Tuning a minibinder against GrpE

The target is GrpE from Alphaproteobacteria, the nucleotide exchange factor of the chaperone DnaK. Its site is mostly helical, a nonpolar surface with polar and charged residues along the edges.

Target sequence: MTTQGARPKEQNEAETDSGPAEGQAAGGAAEGAAEGTAETALDPREAEILSLTVERDELKDRLLRALAEAENARKRAERDRRDAENFGATRLARDLLTVHDSLVRALESVDDRQRAEMGAFIEGIELTHRELLNAFARNRIEAVRPQPGDRFDPNLHQAMFEVPAPGAEPGTIVQVINEGFTIAGRLLRAAQVGVAAAAPAASDEPAEAGQAEDTPPA

Starting 64-residue minibinder: SREEERQFLLKIAGYFKENILRFERERREAADNGGDDDDLDELDDKIRINSIFYLIFLSIAASL

The binder's first helix lies along GrpE residues from T98 to I125, and its second meets the stretch from R91 to V99. All structures and binding effects here are computed, and none is measured. Each variant adds one binder mutation to the incumbent, the best design so far, and is compared with it.

Assume N50S is introduced in the second helix. Is binding to GrpE predicted to drop?

Prediction: Yes, it drops. Binder N50 hydrogen-bonds to target T98, and with serine there the binder has no reliable placement. The shorter side chain may not reach its partner.

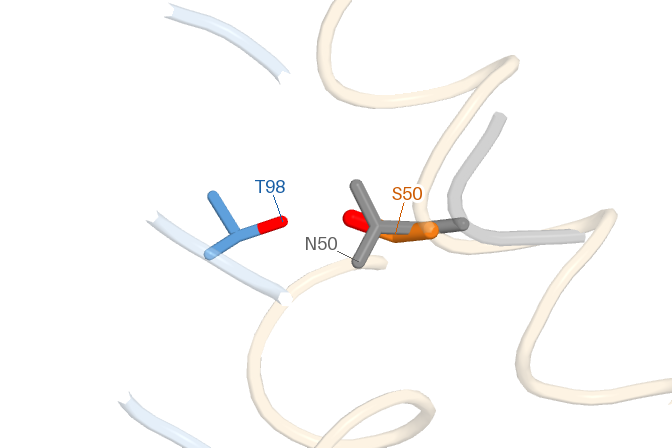
N50S beside target T98, with the old side chain gray, the new one orange and the target blue. Only one of the repeated predictions is pictured each time, with dashes for its possible hydrogen bonds; the discussion ignores those that don't recur across predictions.

True or false: N50T weakens binding.

Prediction: True, it becomes weaker. The bound arrangement is again uncertain. Threonine, like serine, offers a hydroxyl close to the backbone, which suggests that target T98 needs asparagine's longer amide.

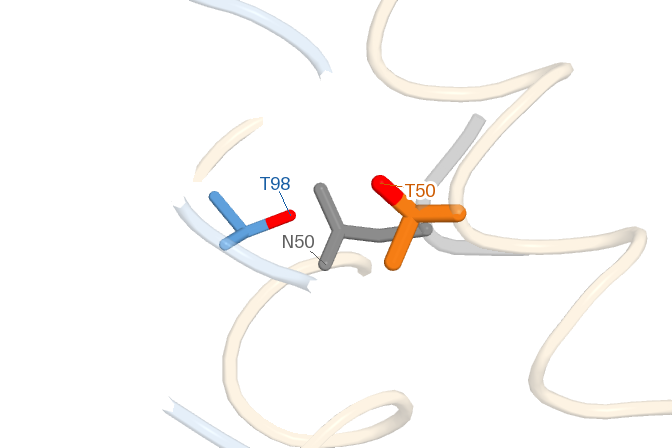
N50T beside target T98.

Does E5Y, in the first helix, compromise recognition of GrpE?

Prediction: Yes, severely. Binder E5 rests against target M118 and F121. An aromatic ring might seem to suit these neighbors, but the variant yields no trustworthy complex, so the cause is unclear.

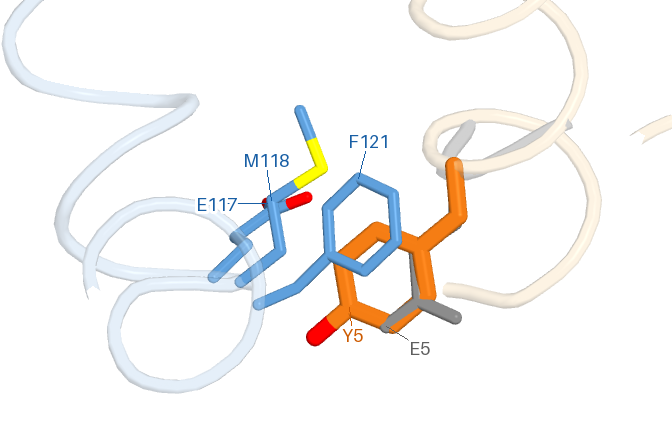
E5Y overlaid on the earlier design's pose, with target E117, M118 and F121.

Is D45G, in the second helix, affinity-enhancing, affinity-reducing or neutral?

Prediction: Affinity-enhancing. Binder D45 forms a salt bridge with target R91 but also sits near the negative D95. Glycine gives up the bridge and only grazes D95, so relief from repulsion may outweigh the lost attraction. D45G is carried forward.

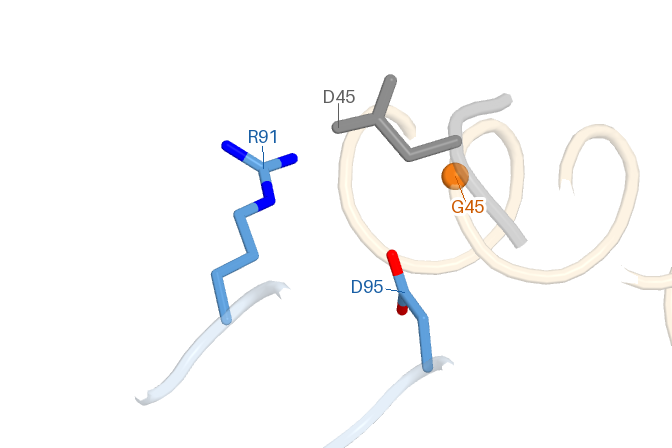
D45G with target R91 and D95.

Does E4W, in the first helix, make this a weaker binder?

Prediction: Yes, weaker. Binder E4 pairs with target R113, touches M118 and lies near the like-charged E117. Tryptophan instead leans on target M118, F121 and I122. Its rigid bulk apparently fits too poorly to repay the lost salt bridge.

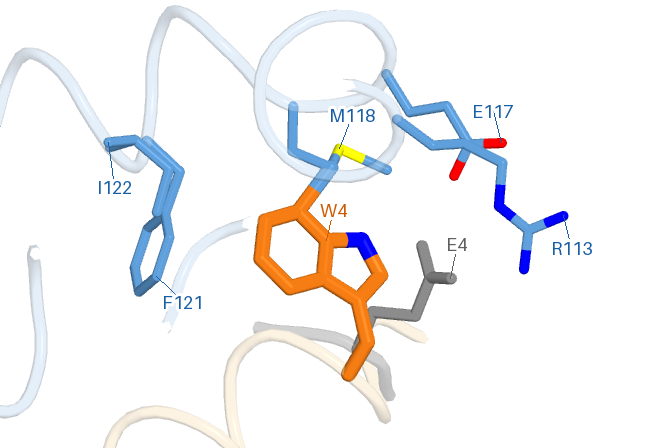
E4W with target R113, E117, M118, F121 and I122.

Suppose N19Y is made in the first helix. Is binding expected to fall?

Prediction: No, it stays about level. Binder N19 hydrogen-bonds to target S102, whereas tyrosine lies against T98. The exchange seems roughly even, and the incumbent keeps asparagine.

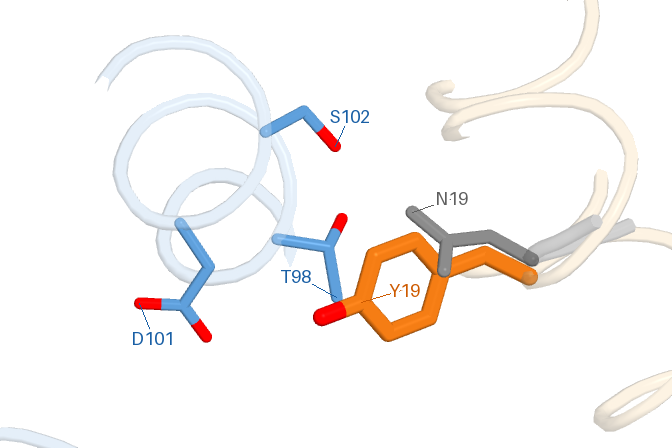
N19Y with target T98, D101 and S102.

True or false: E5I loosens the binder's hold on GrpE.

Prediction: True, by a wide margin. Isoleucine meets target M118 and F121 just as glutamate does, so the contacts do not explain the loss.

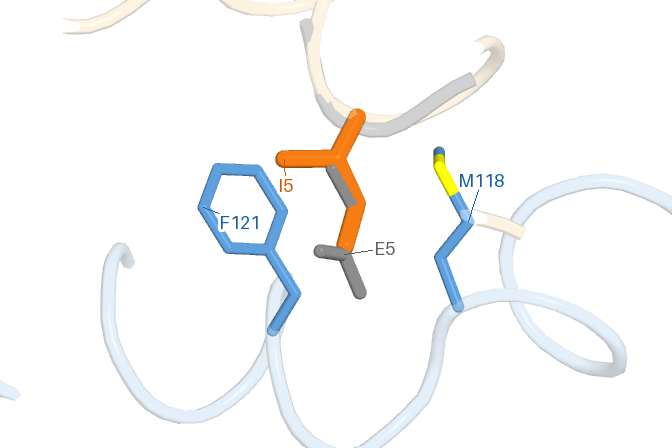
E5I with target M118 and F121.

Does F53H, in the second helix, impair recognition?

Prediction: Yes, greatly. Binder F53 covers target V99, and the histidine variant cannot be placed with confidence. A smaller, more polar ring is probably a poor partner for valine's hydrocarbon side chain.

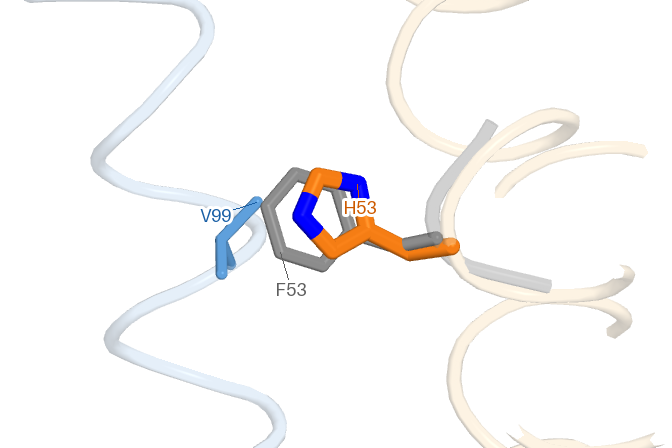
F53H beside target V99.

How would you classify D41E, in the second helix: affinity-enhancing, affinity-reducing or neutral?

Prediction: Neutral. A backbone hydrogen bond with target R91 gives way to a salt bridge with the same residue, perhaps of similar worth. The incumbent retains D41.

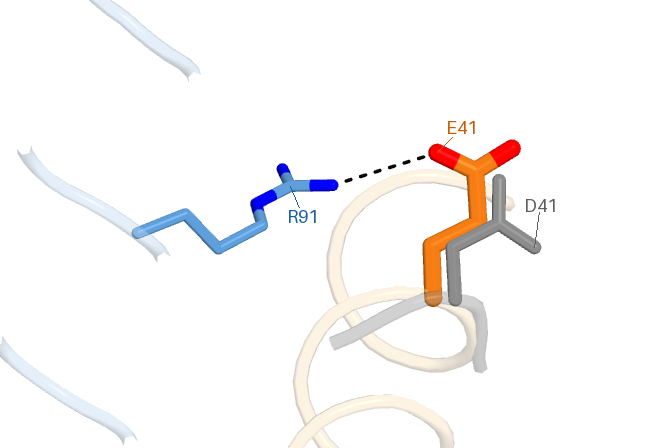
D41E beside target R91.

Does the neighboring mutation E42G weaken binding?

Prediction: No, binding is essentially unchanged. Binder E42 only brushes target R91, R94 and D95, and glycine keeps a faint contact with D95. There seems little to lose here, and the mutation is not kept.

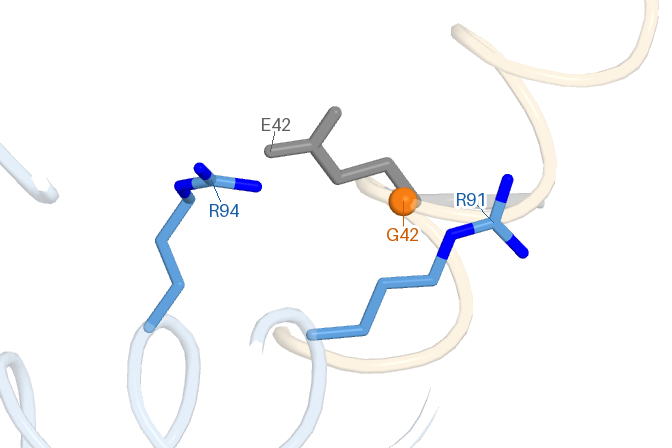
E42G with target R91 and R94.

Assume F16Q is introduced in the first helix. Is binding predicted to drop?

Prediction: Yes, it drops. Binder F16 sits against target V99 and S102. Glutamine still touches V99 and hydrogen-bonds to S102, while binder F8 gains target L107 and binder F53 gains target L96. The cost of burying a polar amide beside valine may exceed these gains.

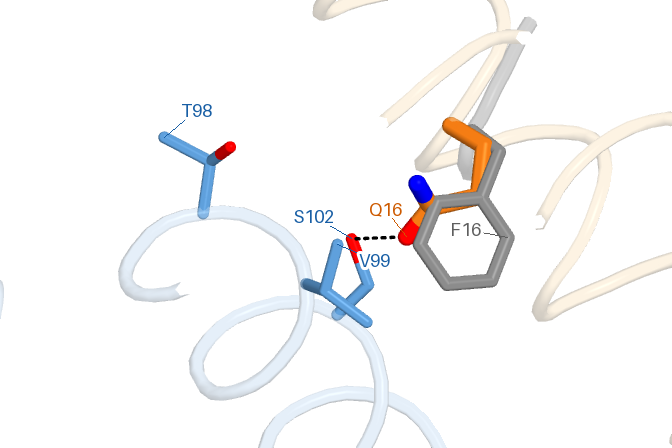
F16Q with target T98, V99 and S102.

True or false: E5F makes the design a weaker binder.

Prediction: True, much weaker. Replacing the glutamate that lies on target M118 and F121 leaves no dependable bound structure. Tyrosine, isoleucine and phenylalanine all fare badly here, suggesting that glutamate's charge or flexibility matters.

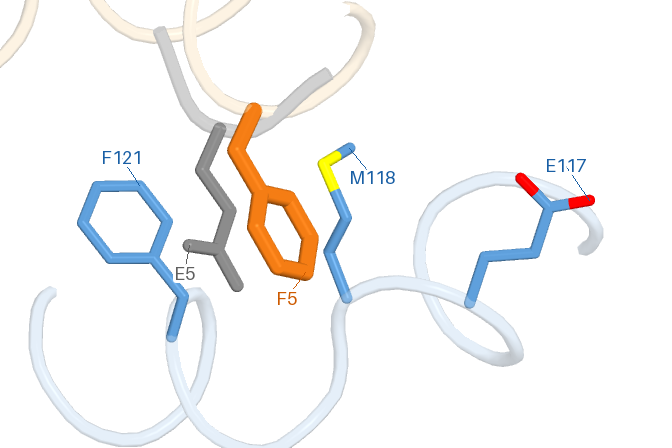
E5F with target E117, M118 and F121.

Does K46I, in the second helix, compromise recognition?

Prediction: Yes, recognition suffers. Both side chains contact target D95, but isoleucine cannot complement its negative charge as lysine can. That may explain the loss, which comes despite a new salt bridge between binder E42 and target R94.

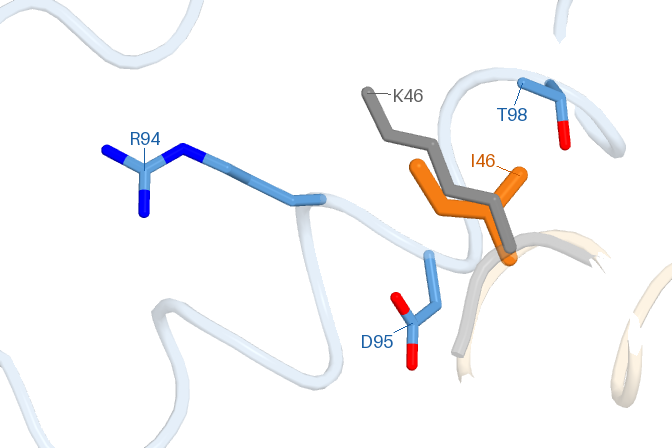
K46I with target R94, D95 and T98.

Does E4M enhance affinity, reduce it or leave it level?

Prediction: It enhances affinity. Methionine gives up the salt bridge to target R113, removes the like charge near E117 and settles against Q114, E117 and M118. Binder F8 also gains target M118. Since tryptophan removes the charge too, methionine's advantage probably lies in its slim, flexible shape. E4M joins D45G in the incumbent.

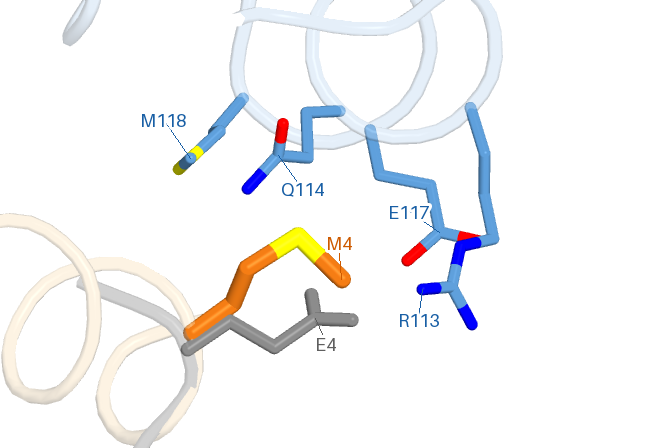
E4M with target R113, Q114, E117 and M118.

Does F16L make this a weaker binder of GrpE?

Prediction: No, a stronger one. Leucine keeps the contacts with target V99 and S102. Binder F8 gains target L107, binder F53 gains target L96, and binder N19 adds a hydrogen bond to the backbone of target T98. Glutamine brings the same F8 and F53 contacts, so leucine's nonpolar character or the added bond may be the difference, although E4M is now present too. F16L is carried forward.

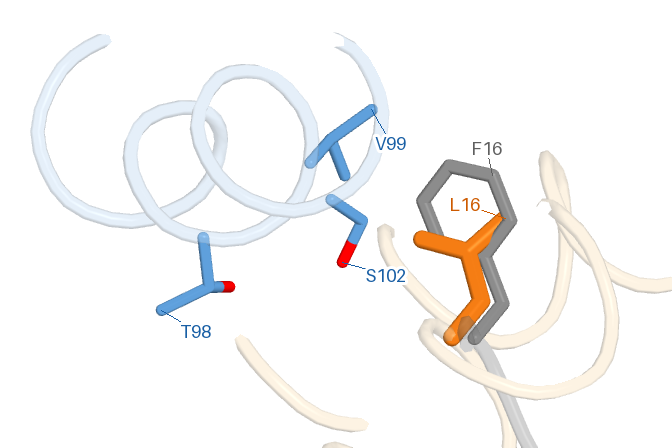
F16L with target T98, V99 and S102.

Suppose N19L is introduced. Is binding expected to fall?

Prediction: Yes, sharply. Binder N19 now hydrogen-bonds to both target S102 and the T98 backbone, while leucine merely rests on T98. Losing those bonds is the likely cost. Tyrosine may be tolerated in the earlier design because it is larger and partly polar, or because that design has no backbone bond here to lose.

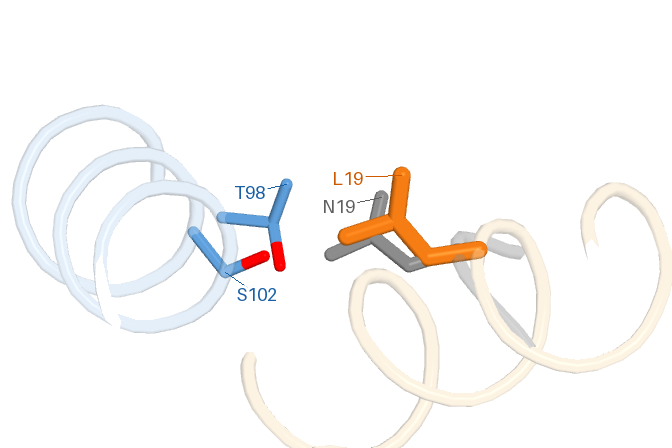
N19L with target T98 and S102.

The best design overall carries E4M, F16L and D45G. It is predicted to bind far better than the start, and its interface is modelled with confidence.

Final sequence: SREMERQFLLKIAGYLKENILRFERERREAADNGGDDDDLDELDGKIRINSIFYLIFLSIAASL

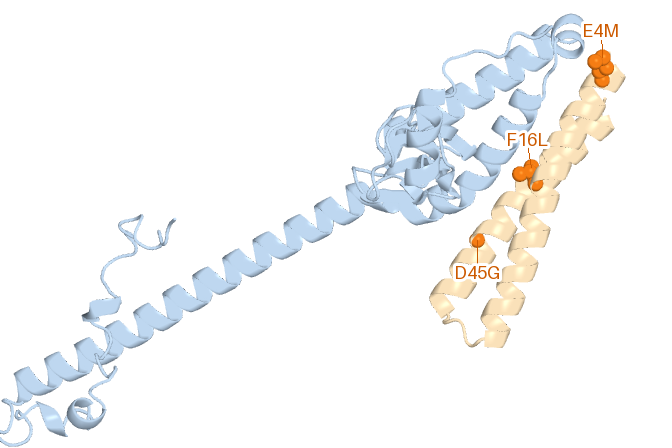
The final complex, with GrpE pale blue, the binder pale orange and the side chains that differ from the start as orange spheres.

The predictions favor a nonpolar core on the binder's first helix. F8 reaches into the target patch around L107, V110, F121 and I122, supported by binder L9, I12 and Y15, while binder K11 and E18 make polar links to target S109 and R105. These roles rest on the modelled structure alone, since no variant changes those residues. Among the tested binder positions, 4 does best with flexible methionine, 16 with compact leucine and 53 with phenylalanine.

Around that core, the predictions favor binder asparagines at 19 and 50 for hydrogen bonds in the target's T98 and S102 region, glutamate at 5, and lysine at 46 with glycine at 45 near target D95. Binder positions 41 and 42 tolerate the mutations tried. The choices predicted to be worth avoiding are tryptophan at 4, aromatic residues or isoleucine at 5, more polar side chains at 16 and 53, leucine at 19, aspartate at 45, isoleucine at 46 and short hydroxyl side chains at 50.